Mutating a minibinder against a YhcG N-terminal domain-containing protein

The target is a YhcG N-terminal domain-containing protein from Bacteroidales, possibly just one domain of it.

Target sequence: MEKNKIQHLNITTDKLFDDIRNIIEQGRRQAYAATNQIVLLTYWHIGRRIVEEEQHGKARAQYGTRLIKTLAEQLVPKYGATFCKRNLDYFRQFYLCFNDLERLYRLQTLRPKSGM

Starting binder, 80 residues: NEEIREAFREFERRFREDHEEFQEELERKEEQLDEVDEESEEGRKRFERLIFEIISLMPDFIALYIINYIELQIELAALA

Backbone model:
């Protein structure tokens, strides 16, 4: 009798716990995905603006390299190491690879979600 | 006060772990990128995929940091 009572109570508690756990985890996944998407689009726009500057300025590889180095020297003290020269170059490459927002959104849909 | 210090230590531990994973994954992706043959169509598609994967590592790490930071602030408010 006590064993059956304990087992029934555990089943009910397990269902409630699982339901609440799924709600919590869904909320965390949504916050994670929204933050990721905002930051990713920010980097895409930075890349676009760098490419536009290269095209309006001098169309030389040396100009592009000097531009990104100068930008990093100005951005890192204010916004942190995320905007170092290496990362700015990746932002530029990102825009060059995905210069169509529809293509970018399609690729994000196919990307496996990180489940941290 | 000890509970507050423990909350900060746990946050710093998670940050360090997440940052190390980010750096390791970035290095691994950069090695793969160096091996790509951009002259072939298959290589160009792989190049684009790797660029997307590399650029995505930064927002993934930032999102974890922001979520953990918010959770820390909530915990600190509960301890006050």

The site is mostly helical and brings together two stretches of the target, one around Tyr32 to Tyr43 and another around Tyr90 to Arg103. The binder meets it mainly through its second helix, where every mutation below lies. All structures and outcomes are computed predictions, with no experimental confirmation. Each step is compared with the baseline, the best design so far.

Q: After p.Asp60Gly, how well is this binder predicted to bind?

A: Probably about as well as before. Binder Asp60 hydrogen-bonds to target Tyr32 and Asn36, rests against Tyr32 and forms a salt bridge with Arg111. Glycine only grazes Tyr32 and Asn36, so those polar links appear dispensable here. The baseline stays.

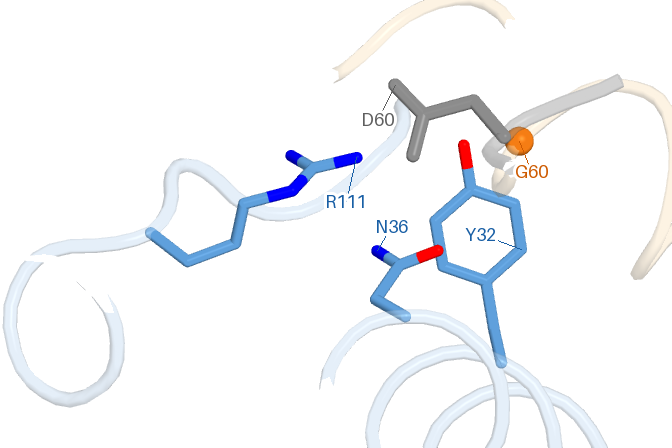
The p.Asp60Gly site, with the old side chain in gray, the new residue in orange and target Tyr32, Asn36 and Arg111 in blue. These views use one predicted model apiece and draw its polar contacts as dashes; the discussion ignores those that don't recur across predictions.

Q: The p.Ile67Ala variant and the baseline are predicted to bind about equally. True or false?

A: True, and the baseline stays. Binder Ile67 lies against target Ala31 and Tyr32, while the shorter alanine makes no lasting contact. This hydrophobic patch seems to contribute little.

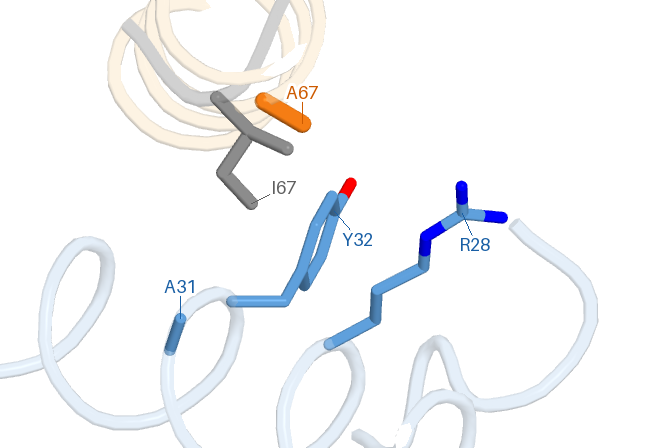
The p.Ile67Ala mutation beside target Arg28, Ala31 and Tyr32.

Q: A budget covers only variants predicted to improve binding. Does p.Asp60Phe qualify?

A: It doesn't; predicted binding goes down. Phenylalanine loses the aspartate's polar links and merely brushes target Asn36, while binder Phe52 parts from target Leu40, Leu104 and Arg111. Since glycine gives up the same polar links without penalty, the likelier problem is a bulky nonpolar ring in polar surroundings.

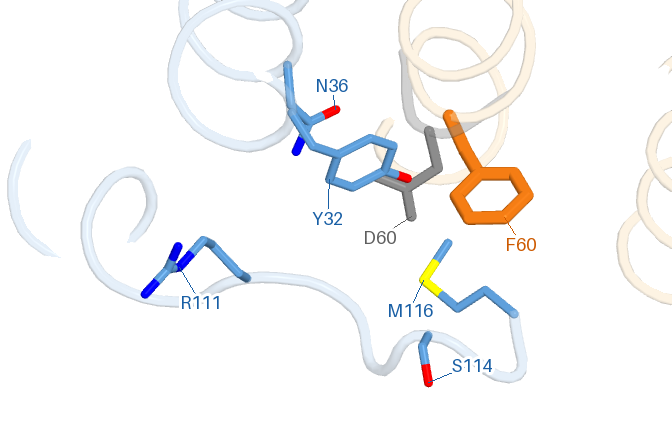
The p.Asp60Phe mutation with target Tyr32, Asn36, Arg111, Ser114 and Met116.

Q: Would you expect p.Ile51Asp to loosen the binder's hold?

A: Yes, the predicted hold loosens greatly. Binder Ile51 nestles among target Tyr90, Gln93, Phe94 and Cys97. With aspartate the binder cannot be placed reliably, plausibly because burying a charge in this largely nonpolar patch is costly.

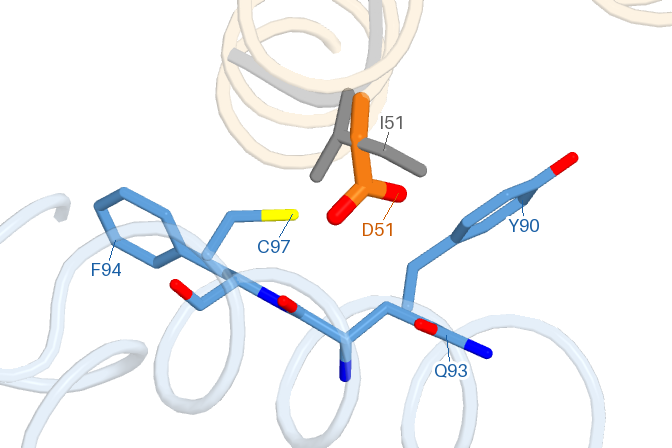
The p.Ile51Asp variant laid onto the baseline's pose, with target Tyr90, Gln93, Phe94 and Cys97.

Q: Is the p.Ile62Leu variant expected to keep, gain or lose binding?

A: It is expected to keep it, and the baseline stays. Binder Ile62 leans on target Val39, whereas leucine lightly touches Val39, Tyr43 and Thr82. Binder Ser56 also gains a hydrogen bond to target Arg111. The two similarly sized hydrophobic residues seem interchangeable here.

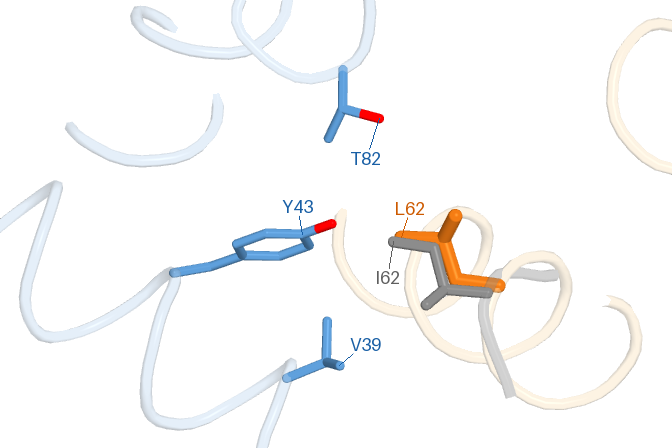
The p.Ile62Leu mutation near target Val39, Tyr43 and Thr82.

Q: Relative to the baseline, is p.Ser56Tyr predicted to bind more tightly or more loosely?

A: Neither; computed affinity about matches the baseline, which stays. Binder Ser56 scarcely reaches target Asn36, Leu40 and Arg111. Tyrosine presses against Asn36 and Arg111 and hydrogen-bonds to Asn36, but binder Asp60 loses its polar links to those same residues. The gains and losses may cancel.

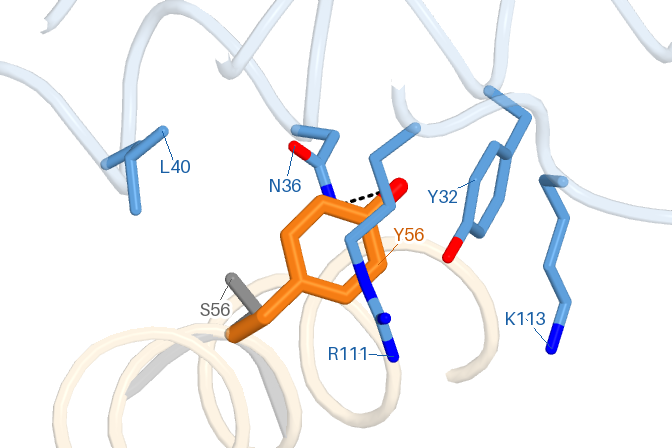
The p.Ser56Tyr mutation among target Tyr32, Asn36, Leu40, Arg111 and Lys113.

Q: After p.Glu48Met, how well is this binder predicted to bind?

A: Probably far less well than before. Binder Glu48 contacts target Cys97 and forms a salt bridge with target Arg103. The variant has no dependable pose. Uncharged methionine cannot form that bridge, which suggests the charge pair helps anchor the helix.

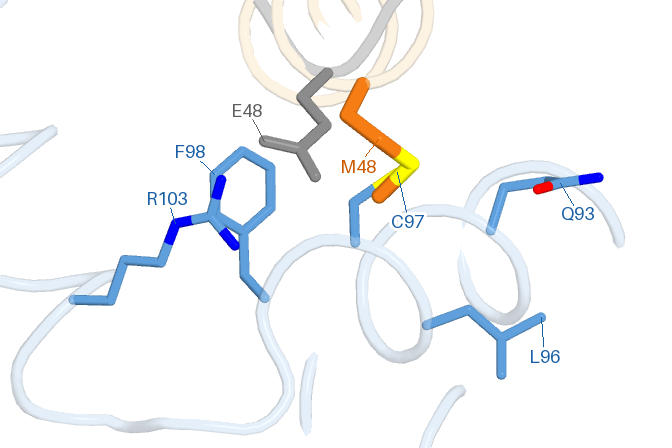
The p.Glu48Met variant laid onto the baseline's pose, with target Cys97, Phe98 and Arg103.

Q: The p.Ser56Gln variant and the baseline are predicted to bind about equally. True or false?

A: False; the variant is predicted to bind better and becomes the baseline. Where serine hardly reaches, glutamine packs against target Leu40 and Arg111 and hydrogen-bonds to Arg111. Target Leu40 also trades contact with binder Phe52 for binder Ile55. Unlike tyrosine, this flexible amide adds contacts while sparing those of binder Asp60, which may explain the gain.

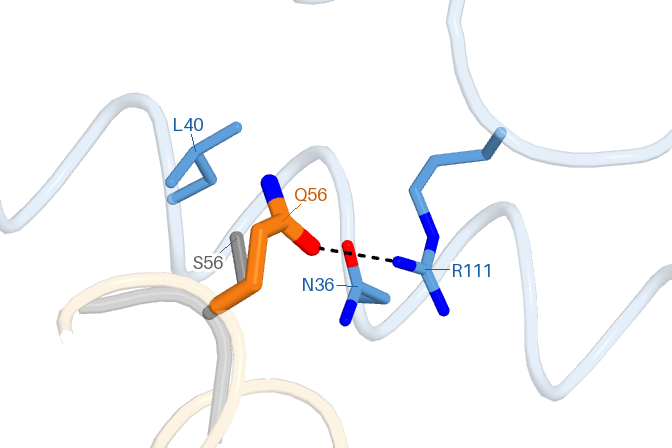
The p.Ser56Gln mutation with target Asn36, Leu40 and Arg111.

Q: Only variants with improved predicted binding fit the budget. Does p.Ile51Arg qualify?

A: It doesn't; predicted binding falls sharply. Isoleucine's fit against target Tyr90, Gln93, Phe94 and Cys97 gives way to an uncertain placement of the binder. With both charges faring badly, this position appears to need a hydrophobic side chain.

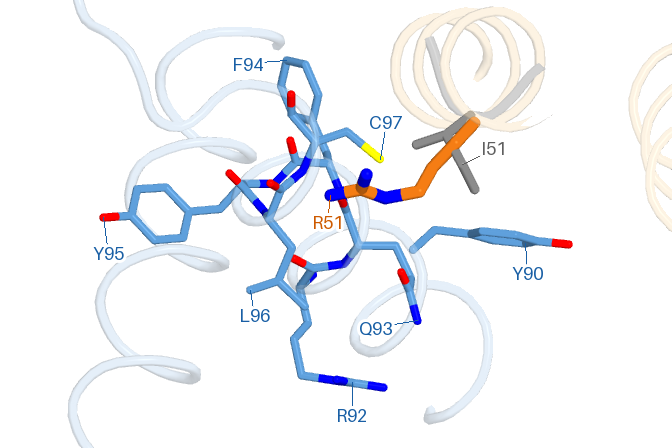
The p.Ile51Arg variant laid onto the baseline's pose, with target Tyr90, Gln93, Phe94 and Cys97.

Q: Would you expect p.Met58Leu to loosen the binder's hold?

A: Yes, the modelled hold loosens. Binder Met58 touches target Tyr43, Asn87 and Phe91, and leucine exchanges Asn87 for Thr82. Binder Ile55 also leaves target Tyr43, and binder Gln56 loses its hydrogen bond to target Arg111. Branched leucine may fit less easily than flexible methionine, disturbing its neighbors.

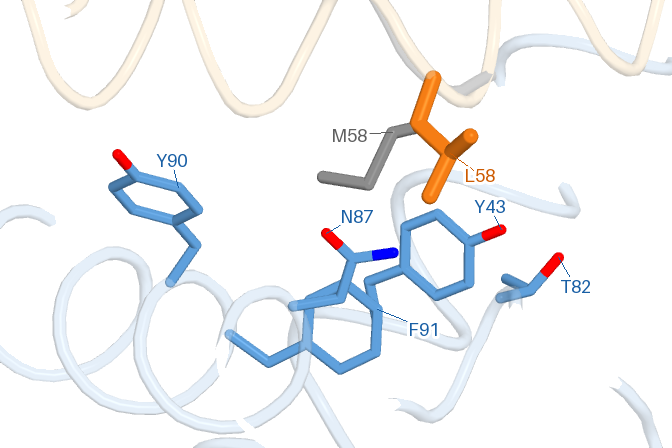
The p.Met58Leu mutation among target Tyr43, Thr82, Asn87, Tyr90 and Phe91.

Q: Is the p.Asp60Ile variant expected to keep, gain or lose binding?

A: It is expected to lose binding. Isoleucine still rests on target Tyr32 but makes none of aspartate's polar links. Binder Ile55 loses target Leu40 and Tyr43, and binder Gln56 no longer hydrogen-bonds to target Arg111. As with phenylalanine, nonpolar bulk seems unwelcome here.

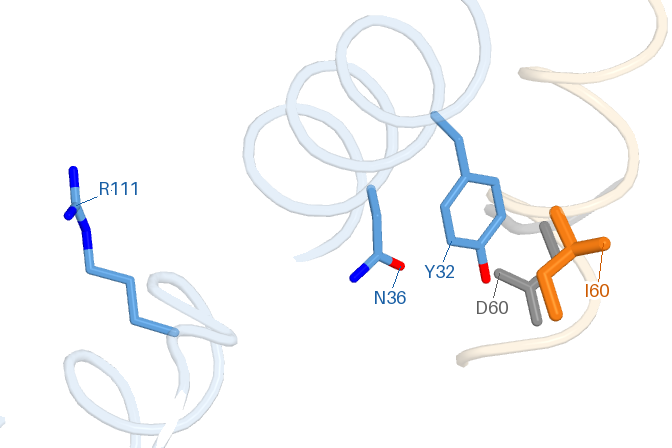
The p.Asp60Ile mutation beside target Tyr32, Asn36 and Arg111.

Q: Relative to the baseline, is p.Ile67Thr modelled as a tighter or a looser binder?

A: Neither; predicted affinity is about level, and the baseline stays. The smaller, more polar threonine keeps isoleucine's contacts with target Ala31 and Tyr32. Together with the alanine step, this points to a tolerant position.

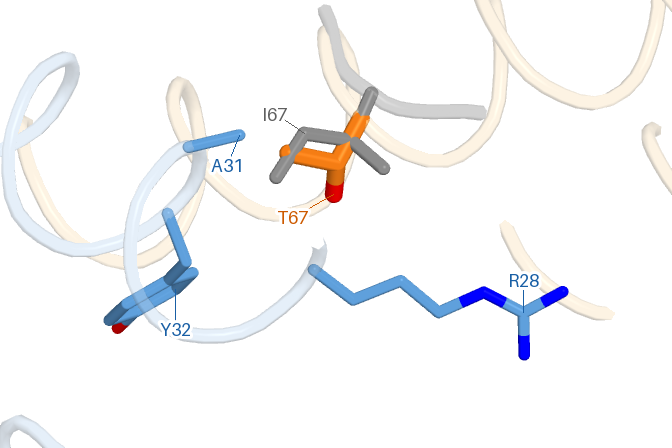
The p.Ile67Thr mutation near target Arg28, Ala31 and Tyr32.

Q: After p.Ala63His, how well is this binder predicted to bind?

A: Probably about as well as before, so the baseline stays. Binder Ala63 meets target Tyr32 and Thr35, while histidine keeps only Tyr32. Binder Ile55 and Gln56 also lose some packing. The contacts do not explain why these losses cost so little.

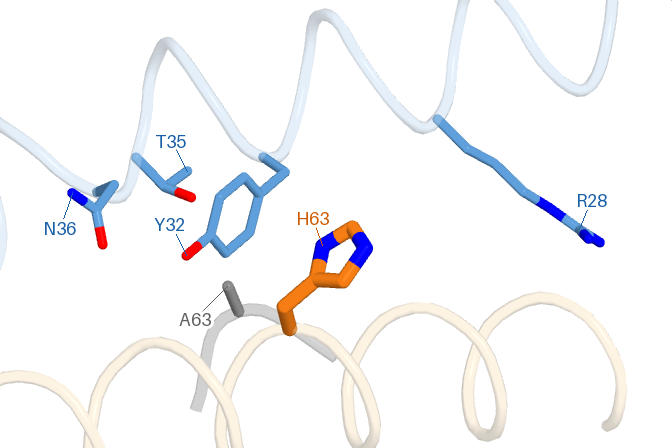
The p.Ala63His mutation with target Arg28, Tyr32, Thr35 and Asn36.

Q: The p.Ala63Leu variant and the baseline are predicted to bind about equally. True or false?

A: True, and the baseline stays. Leucine touches target Tyr32 and Thr35, just as alanine does. Target Leu40 switches from binder Ile55 and Gln56 to binder Phe52, and Ile55 loses target Tyr43. The larger side chain finds no new partner, perhaps explaining the lack of benefit.

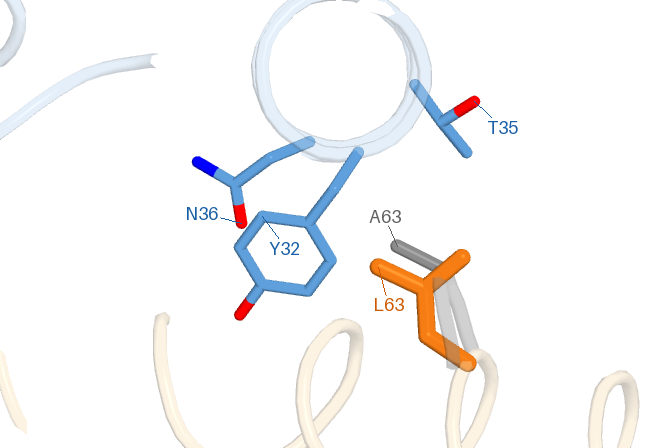
The p.Ala63Leu mutation beside target Tyr32, Thr35 and Asn36.

Q: With a budget only for predicted gains in binding, does p.Ile55Val qualify?

A: It qualifies; predicted binding goes up, and valine joins Gln56 in the baseline. Binder Ile55 contacts target Leu40, Tyr43, Tyr90, Phe91 and Phe94. Valine keeps Tyr43, Tyr90 and Phe94, while binder Asp60 loses its salt bridge to target Arg111. Fewer contacts do not explain a gain, though a side chain one carbon smaller may sit more comfortably among the rings.

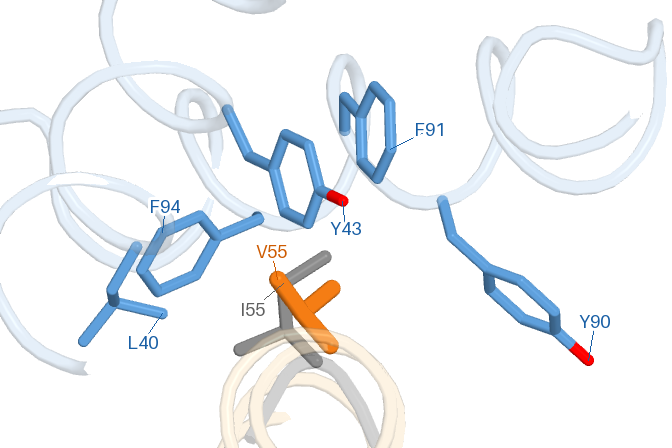
The p.Ile55Val mutation among target Leu40, Tyr43, Tyr90, Phe91 and Phe94.

Q: Would you expect p.Pro59Ala to loosen the binder's hold?

A: No, the predicted hold tightens, and the mutation is kept. Binder Pro59 touches target Asn36, Val39, Leu40 and Tyr43, and alanine retains all but Asn36. Binder Met58 moves from target Tyr43 and Thr82 to Asn87, Tyr90 and Phe91. Proline lacks the backbone hydrogen needed for regular helical bonding, so alanine may let the helix settle better against the target.

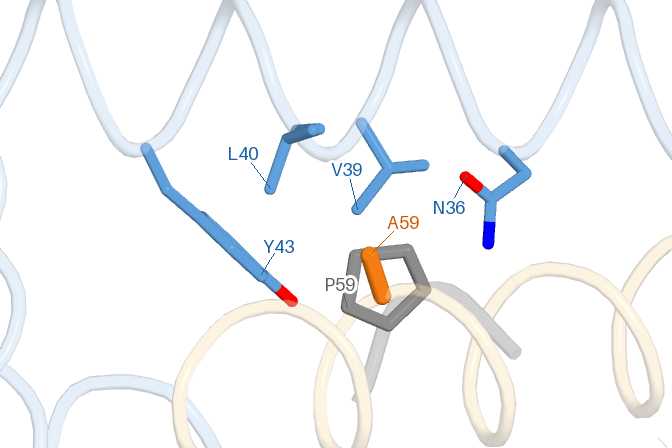
The p.Pro59Ala mutation with target Asn36, Val39, Leu40 and Tyr43.

The best design overall carries p.Ile55Val, p.Ser56Gln and p.Pro59Ala, and is predicted to bind far better than the starting binder.

Final sequence: NEEIREAFREFERRFREDHEEFQEELERKEEQLDEVDEESEEGRKRFERLIFEIVQLMADFIALYIINYIELQIELAALA

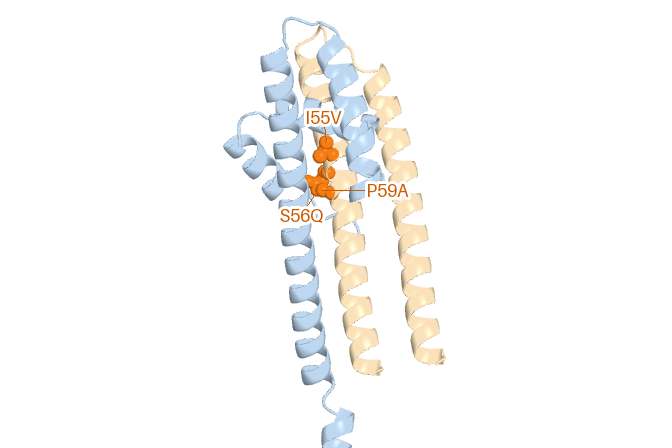
The whole final complex, with the target in pale blue, the binder in pale orange and binder Val55, Gln56 and Ala59 as orange spheres.

Against this target, the predictions favor a helix with a hydrophobic center. Binder Ile51 and the compact Val55 face target Tyr90 and Phe94, flexible Met58 reaches target Phe91, and small, helix-friendly Ala59 sits against target Val39, Leu40 and Tyr43. Binder Glu30, Phe52, Ile54 and Glu71 also make contacts, but no step tests their importance.

Around that center, the predictions favor polar side chains. Binder Glu48 pairs with target Arg103, and binder Gln56 hydrogen-bonds to target Arg111 when introduced and to target Asn36 in the final design. Binder position 60 accepts aspartate or glycine, while positions 62, 63 and 67 tolerate the substitutions tried without improving. The binder changes the predictions disfavor are a charge at 51, methionine in place of the acid at 48, leucine at 58, a return to proline at 59 and nonpolar bulk at 60.